# Mutating a nanobody against a CopY family regulator

The target is a CopY family transcriptional regulator from Acidobacteriota, or possibly one domain of it. The site is a helical surface with adjoining loops, where hydrophobic side chains lie among charged ones.

Target sequence: MFRVPSSSDPRKVVLPTAGELRLLEILWLIGEGTVEDLLEASGKNPPNYKTTQTLLRIMEEKKLVSHRLQGRAFLFRAKVTREQVTRVSVGNLISRFFGGSRAGLLVNLLEDERIRADELEELEELIRRRKRK

Starting nanobody: QVQLVESGGGLVQAGGSLRLSCAASGATWRLSAVTWFRQAPGKEREFVAAVSWFFDLTTYLPSVKGRFTISRDNAKNTVYLQMSSLKPEDTAVYYCGGGENGYYPDPGNRDYWGQGTQVTVSS

A model of the two together, with the target as the first chain:
């Protein structure tokens, strides 16, 4: 069983760029991998080998990934969990656009007419369950 | 909470094809990936293939790579496993698992499981 290293302070997680997040998603999907493994797991239009290698180096400096040697190849793994990155990303969104107000974000989302009726029903059920506890 | 329901299993001759479906319902926005596992009699549950819920990213068990294709239809909240060039050793109960977090190849890190669908490949 693989375990992602624990981090207790989401403010210490550097916000990944879109390209860095894509590589984290691959590493979360495959667990560990070489550059070749990351390219194989990519969907349409994967980045080239050199670009991926350079991003991984930058991400290692940012403490987003680490590597170990297996034979002659570097095996990379994520040092951050999806949960940690999600918290930092949402926190940054709340801070930047809603003045730190979680309620402001929620109201904004609920006023969006693109929310489907089934999504609203699920949210209502979650709120109802929370109130009963 | 997310419910997963597998379908599409059956009996097929070696060399044949089947498409398995994993229909997700409930709070599907909680999913980060859907993974197919299989369990042959007397063996532990084995990773087969995974697809990211939000990106077009896939990974496969080496022995099925090139024969199996995992895909998703976001409109139907359904993940498919297209199996071709089937072999008797592919005989197993196939499970779909869903996870919110953690490593996707490890069956211990799945938060949601379907009930399984039997695939039997005869010689």
């Amino acid at each position: 069983m693989f375990r992602v290293p624990s981090s207790s302070d989401p403010r210490k997680v550097v916000l990944p760029t879109a390209g860095e997040l894509r590589l984290l998603e691959i590493l979360w999907l495959i667990g560990e991998g070489t550059v070749e493994d990351l390219l194989e797991a990519s969907g349409k239009n994967p980045p080239n080998y050199k670009t991926t290698q350079t991003l991984l180096r930058i991400m290692e400096e940012k403490k987003l990934v680490s590597h170990r040697l297996q034979g002659r190849a570097f095996l990379f793994r994520a040092k951050v969990t999806r949960e940690q990155v999600t918290r930092v990303s949402v926190g940054n969104l709340i801070s930047r656009f809603f003045g730190g107000s979680r309620a402001g974000l929620l109201v904004n989302l609920l006023e969006d007419e693109r929310i489907r009726a089934d999504e609203l029903e699920e949210l209502e059920e979650l709120i109802r369950r929370r109130k009963r506890k | 909470q997310v419910q997963l329901v597998e379908s599409g299993g059956g009996l097929v001759q070696a060399g044949g094809s089947l498409r398995l479906s994993c229909a997700a319902s409930g709070a599907t926005w909680r999913l980060s990936a859907v993974t197919w596992f299989r369990q042959a009699p007397g063996k532990e549950r084995e990773f087969v293939a995974a697809v990211s819920w939000f990106f077009d990213l896939t990974t496969y068990l080496p022995s099925v790579k090139g024969r199996f294709t995992i895909s998703r239809d976001n409109a139907k909240n359904t993940v498919y496993l297209q199996m071709s060039s089937l072999k008797p050793e592919d005989t197993a109960v196939y499970y779909c698992g869903g996870g919110e977090n953690g490593y996707y190849p490890d069956p211990g890190n799945r938060d949601y499981w379907g009930q399984g669908t039997q695939v039997t490949v005869s010689s």

Residues are numbered sequentially along each chain, not by an antibody scheme. At the start, the binder's CDR2 and CDR3 loops cover the target's hydrophobic Trp28, Leu29 and Ile30, and the interface extends to its charged Glu25, Glu40, Arg82 and Glu83. Every structure and binding change here is a computational prediction, not an observation. Each mutant is built on the baseline, the best binder so far.

1. What happens with W53R in CDR2 and Y104L and P105R in CDR3? The mutant is predicted to bind more tightly and becomes the baseline. The binder's Leu104, smaller than tyrosine, shifts its backbone hydrogen bond from the target's Trp28 to Leu29, where leucine against leucine plausibly fits well. The new Arg105 keeps contact with the target's Ile30, while position 53 has no lasting partner before or after. No single mutation can take the credit.

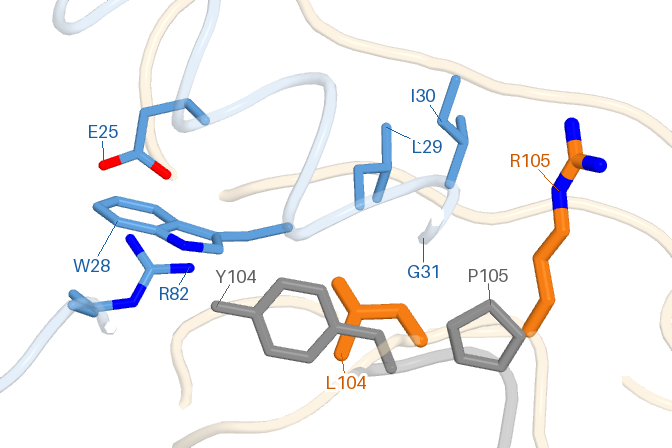
Y104L and P105R near the target's Trp28, Leu29 and Ile30, with old side chains gray, new ones orange and target residues blue. Throughout, dashed lines are the polar contacts of just the one model drawn; the text goes by what most predictions agree on, which may be fewer bonds.

2. How does the binder take W29N in CDR1 with F54W in CDR2? This mutant comes out behind in the prediction and is dropped. In the baseline, Trp29 grazes the target's Glu122, and Phe54 rests against the target's Glu25 and Arg82. Tryptophan may be too bulky at 54, but the mutant cannot be placed reliably on the target, so its contacts offer no explanation.

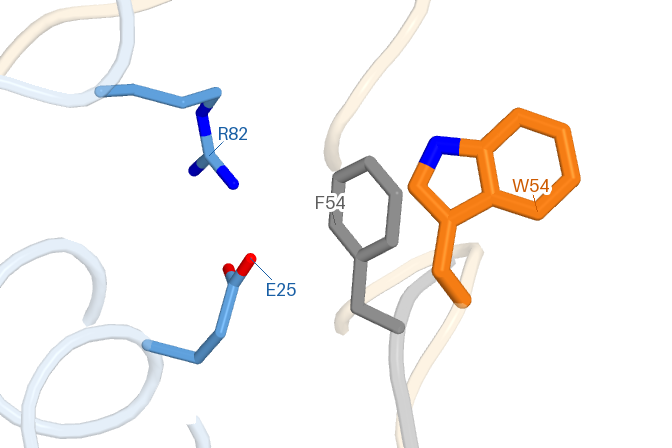
F54W, laid onto the earlier design's pose, beside the target's Glu25 and Arg82.

3. What about W29Y, with Y103G and G108K in CDR3? The combination is predicted to be neutral, and the baseline stays. The binder's Tyr103 lies against the target's Trp28 and Gly31, whereas glycine only brushes Trp28. Neither Tyr29 nor Lys108 holds on to the target. The ring at 103 therefore seems dispensable, unless the other mutations offset its loss.

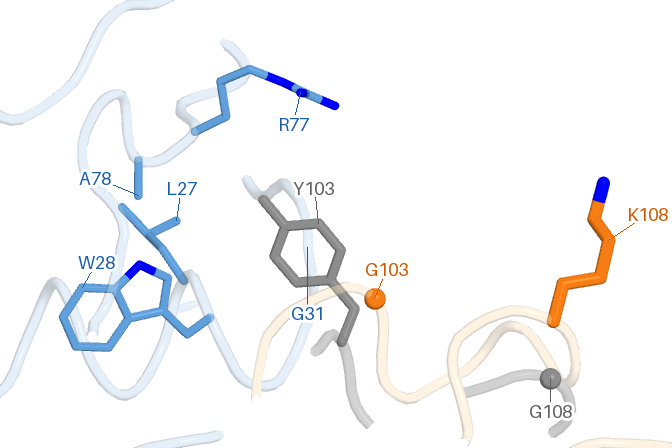
Y103G and G108K, with the target's Trp28, Gly31 and Arg77.

4. Do L57I and T59A in CDR2, with N101Q in CDR3, make a difference? They come out about level in the prediction and are not kept. The binder's Ile57 reaches more widely, adding the target's Arg22, Leu29 and Ala41, and Gln101 adds a hydrogen bond to the backbone of the target's Glu83. Alanine at 59, however, scarcely reaches the target's Leu29 and Ile30, which threonine covers. Gains and losses may cancel.

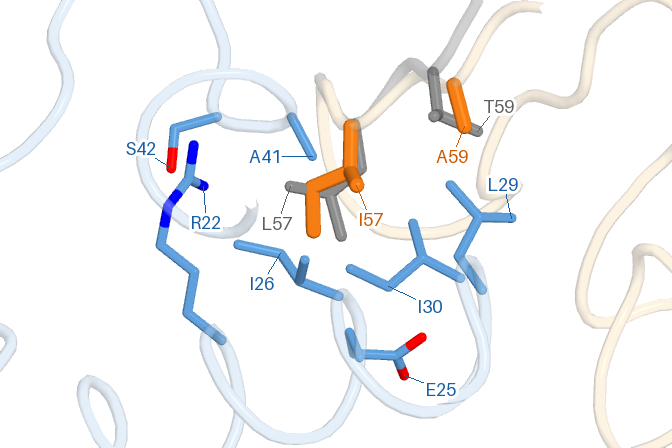
L57I and T59A near the target's Glu25, Ile26, Leu29 and Ile30.

5. What follows from R30S, F55L and Y103H, one in each CDR? The calculation disfavors them, so the baseline holds. Leucine at 55 keeps the target's Glu25 but loses Arg22, whose long side chain may be better matched by a flat aromatic ring. Histidine at 103 trades contact with the target's Trp28 for a hydrogen bond to its Arg77, and binder position 30 has no steady partner either way. Lost packing is a plausible cause.

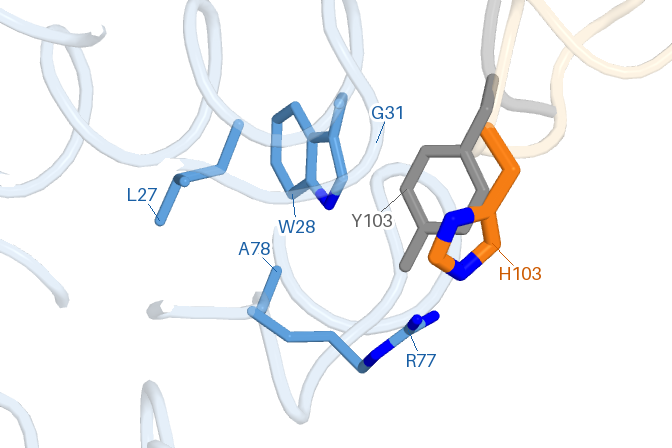
Y103H beside the target's Trp28, Gly31 and Arg77.

6. And if F55L comes with E100K and R105P in CDR3? This mutant is predicted to bind more weakly and is set aside. The binder's Lys100 meets the target's Glu83, and proline at 105 still touches the target's Ile30. Yet leucine at 55 again lets go of the target's Arg22, while the binder's Phe54 and Tyr103 also lose packing. F55L recurs in weaker predictions, which casts suspicion on it without isolating it.

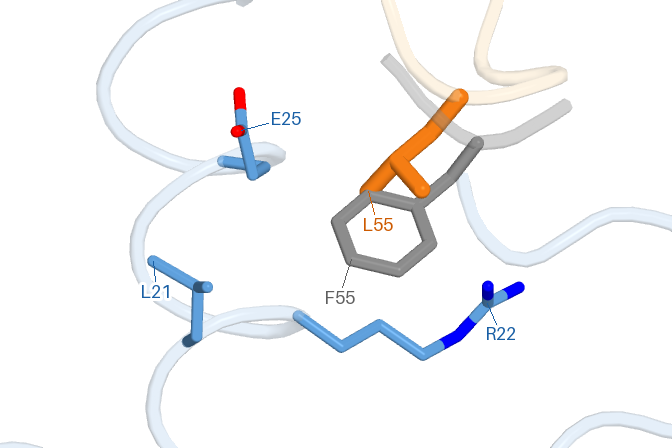
F55L near the target's Leu21, Arg22 and Glu25.

7. Where do L57I, N101D and Y103G lead together? They are predicted to stabilize the complex and are carried forward. Aspartate at 101 replaces a hydrogen bond to the target's Glu83 with a salt bridge to its Arg82. Isoleucine at 57 stays on the target's Glu25 and Ile26, and glycine at 103 skims its Trp28 and Leu29. Since L57I and Y103G each appear in neutral mutants, the new charge pair is the likeliest contributor, though the combination may matter.

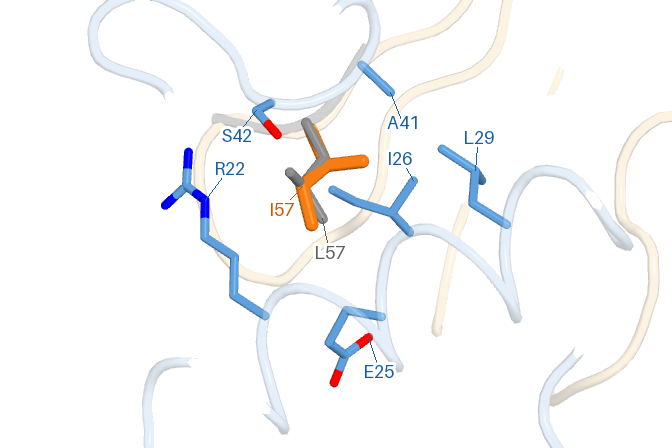
L57I among the target's Glu25, Ile26 and Ser42.

8. What should we expect of W29Y and S32G in CDR1, with R110M in CDR3? The mutant comes out ahead in the prediction and becomes the baseline. The mutated residues explain little: position 29 gives up the target's Glu119 and Glu122, position 32 still grazes its Arg82, and position 110 makes no lasting contact. Elsewhere, the binder's Glu100 settles against the target's Arg82, and Asp101 gains contact with the target's Trp28 and a hydrogen bond to the Arg82 backbone. The benefit may be indirect, through the seating of CDR3.

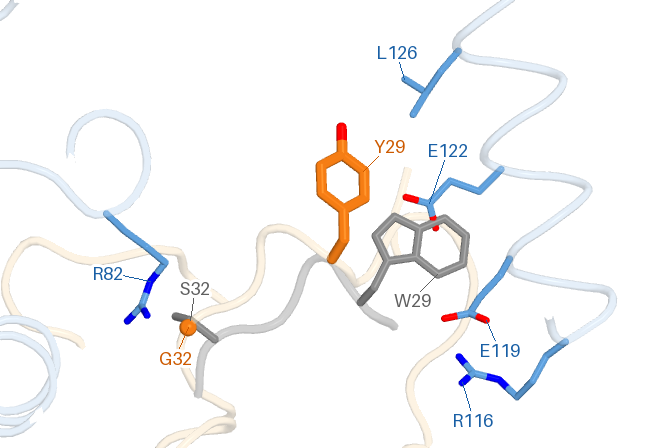
W29Y and S32G, with the target's Arg82, Glu119 and Glu122.

9. What if R30S, E100L and D101S remove charges from CDR1 and CDR3? That is predicted to be deleterious, and the baseline is unchanged. Leucine at 100 keeps the backbone hydrogen bond to the target's Arg82 but loses the packing. Serine at 101 retains the target's Trp28, yet loses aspartate's contacts with Thr81 and Arg82, including the hydrogen bond. A looser hold around the target's Arg82 is a reasonable explanation.

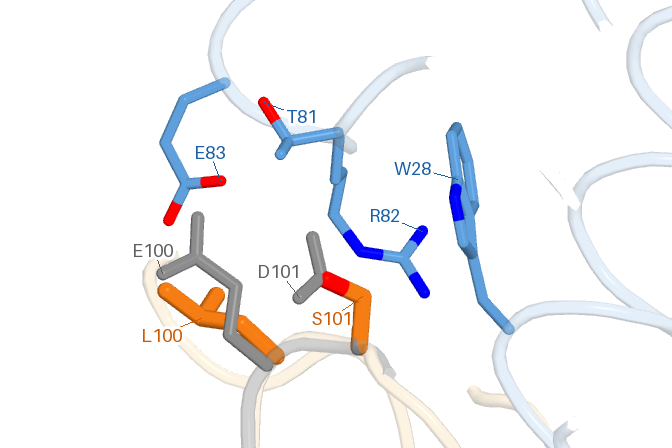
D101S and E100L near the target's Trp28, Thr81 and Arg82.

10. How do Y29D, S52N in CDR2 and the reversal L104Y fare? They are strongly disfavored by the calculation and discarded. Tyrosine at 104 touches the target's Trp28 and hydrogen-bonds to its Arg82, but forfeits the backbone bond with its Leu29. Asparagine at 52 bonds to the target's Glu25, while Asp29 on the binder finds no partner. Meanwhile the binder's Phe54, Glu100 and Asp101 all lose packing, suggesting that the larger side chains gain their hydrogen bonds by unsettling their neighbors.

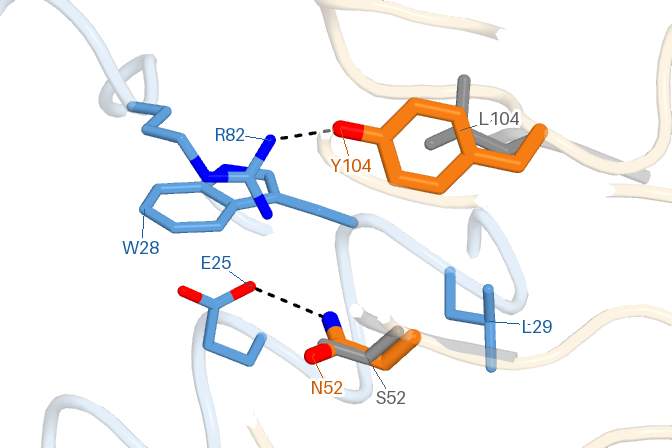
L104Y and S52N, with the target's Glu25, Trp28, Leu29 and Arg82.

11. What comes of A50G in CDR2 with the charge reversal E100R? The pair is predicted to be beneficial and joins the baseline. Glycine at 50 touches the target's Leu29 more lightly than alanine, and arginine at 100 keeps glutamate's packing and backbone hydrogen bond with the target's Arg82. These contacts do not explain the gain. The target's nearby Glu83 might prefer a positive neighbor, but E100K belongs to a disfavored mutant, so charge alone is an uncertain account.

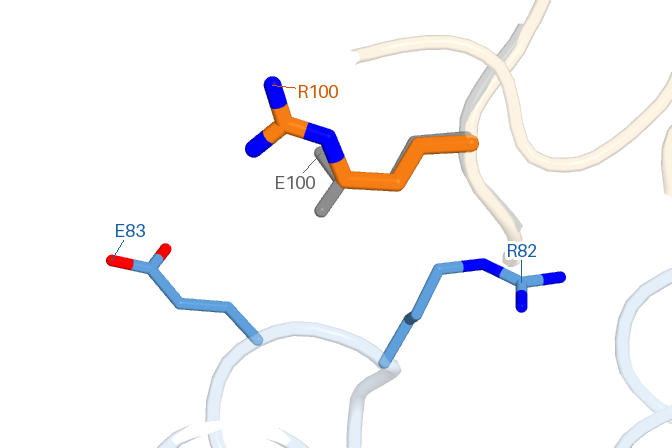
E100R beside the target's Arg82 and Glu83.

12. What is the effect of V51I and S52D in CDR2, plus G102L in CDR3? The mutant is predicted to bind far more weakly and is not kept. Aspartate at 52 puts a negative charge close to the target's Glu25, where repulsion is likely. Leucine at 102 presses on the target's Trp28, which glycine only skims, and the binder's Phe54 and Asp101 lose packing against the target's Arg82, perhaps through crowding. Position 51 keeps its faint contact with the target's Leu29.

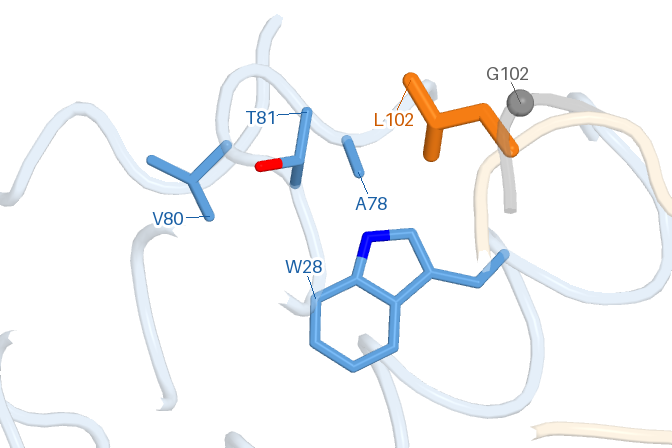
G102L near the target's Trp28, Val80 and Thr81.

13. How does the complex respond to F55W, G102V and L104P? They are predicted to destabilize it greatly, so the baseline stands. Tryptophan at 55 keeps phenylalanine's contacts and adds a hydrogen bond to the target's Glu25, while Val102 meets the target only lightly. Proline, however, has no amide hydrogen to donate, and position 104 loses its backbone bond with the target's Leu29. The binder's Arg105 also releases the target's Ile30. Disruption of this CDR3 stretch probably outweighs any gain at 55.

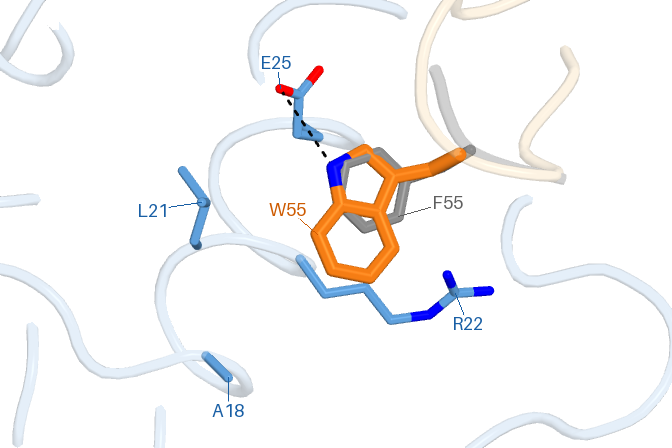
F55W beside the target's Leu21, Arg22 and Glu25.

14. What do G50L and D56S in CDR2 do alongside G102D? This mutant comes out far behind in the prediction and is dropped. Serine at 56 loses the backbone-mediated hydrogen bonds to the target's Arg22 and Gly43. Leucine at 50 gains no firmer hold on the target's Leu29, and the binder's Thr59 slips off that residue. Aspartate at 102 gains contact with the target's Trp28 and a salt bridge to its Arg82, apparently too little to repay a disturbed CDR2 or the loss of glycine's flexibility.

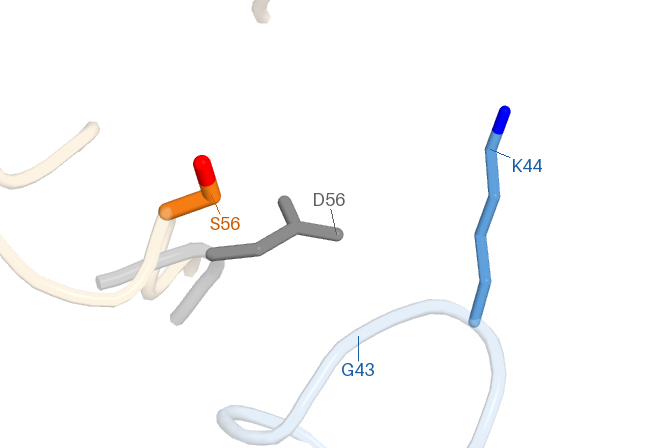
D56S near the target's Gly43 and Lys44.

15. And V51E with L104I, which swaps leucine for its isomer? The calculation strongly disfavors the pair, and the baseline remains. Local contacts do not show why: isoleucine keeps the backbone bond and packing with the target's Leu29, which position 51 still grazes. The binder's Phe54, Phe55 and Thr59 lose contacts, although its Ile57 gains packing and its Asp101 a salt bridge. Position 51 usually faces a nanobody's core, so a charge there might distort CDR2, but the branching of Ile104 could also be responsible.

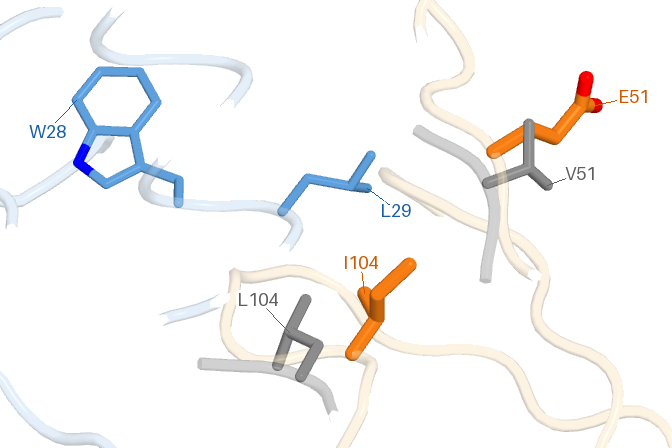
L104I and V51E, with the target's Trp28 and Leu29.

The best design overall is mutant 11, which is predicted to bind far more tightly than the start. It carries W29Y, S32G, A50G, W53R, L57I, E100R, N101D, Y103G, Y104L, P105R and R110M.

Final nanobody: QVQLVESGGGLVQAGGSLRLSCAASGATYRLGAVTWFRQAPGKEREFVAGVSRFFDITTYLPSVKGRFTISRDNAKNTVYLQMSSLKPEDTAVYYCGGGRDGGLRDPGNMDYWGQGTQVTVSS

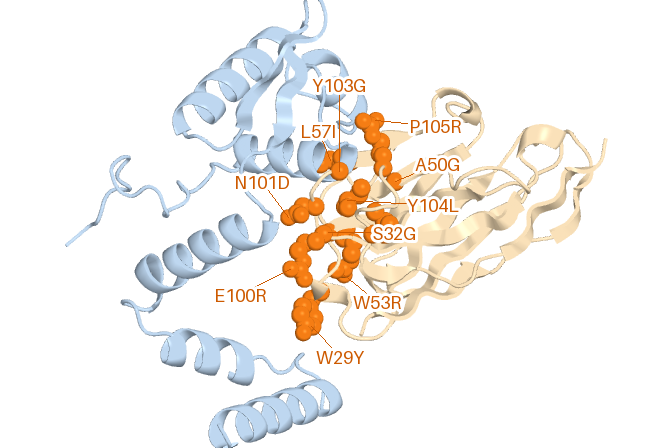
The whole final complex, with the target pale blue, the binder pale orange and side chains that differ from the start as orange spheres.

So what does this target want from a binder? The predictions favor a CDR3 that hydrogen-bonds along the backbone of the target's Trp28, Leu29 and Ile30, using glycine at 103, leucine at 104 and arginine at 105. Beside that stretch, they favor arginine at 100 and aspartate at 101 around the target's Arg82, with glycine retained at 102.

In CDR2, they favor aromatic Phe54 against the target's Arg82, and aromatic Phe55 and aliphatic Ile57 against the helix bearing its Arg22 and Glu25. The binder's Asp56 and Thr58 pair backbone to backbone with the target's Gly43 and Ala41. Threonine at 59 covers the target's Leu29 and Ile30, and framework Lys65 supplies a positive partner for the target's Glu40.

Because mutations come in groups, what to avoid is an inference. The calculation disfavors mutants that add a side chain at 102, replace Leu104, shrink Phe55, alter Val51 or enlarge Ser52, including with an acid beside the target's Glu25. Throughout, a new hydrogen bond or salt bridge tends not to pay in the predictions when established packing and backbone pairing are lost with it.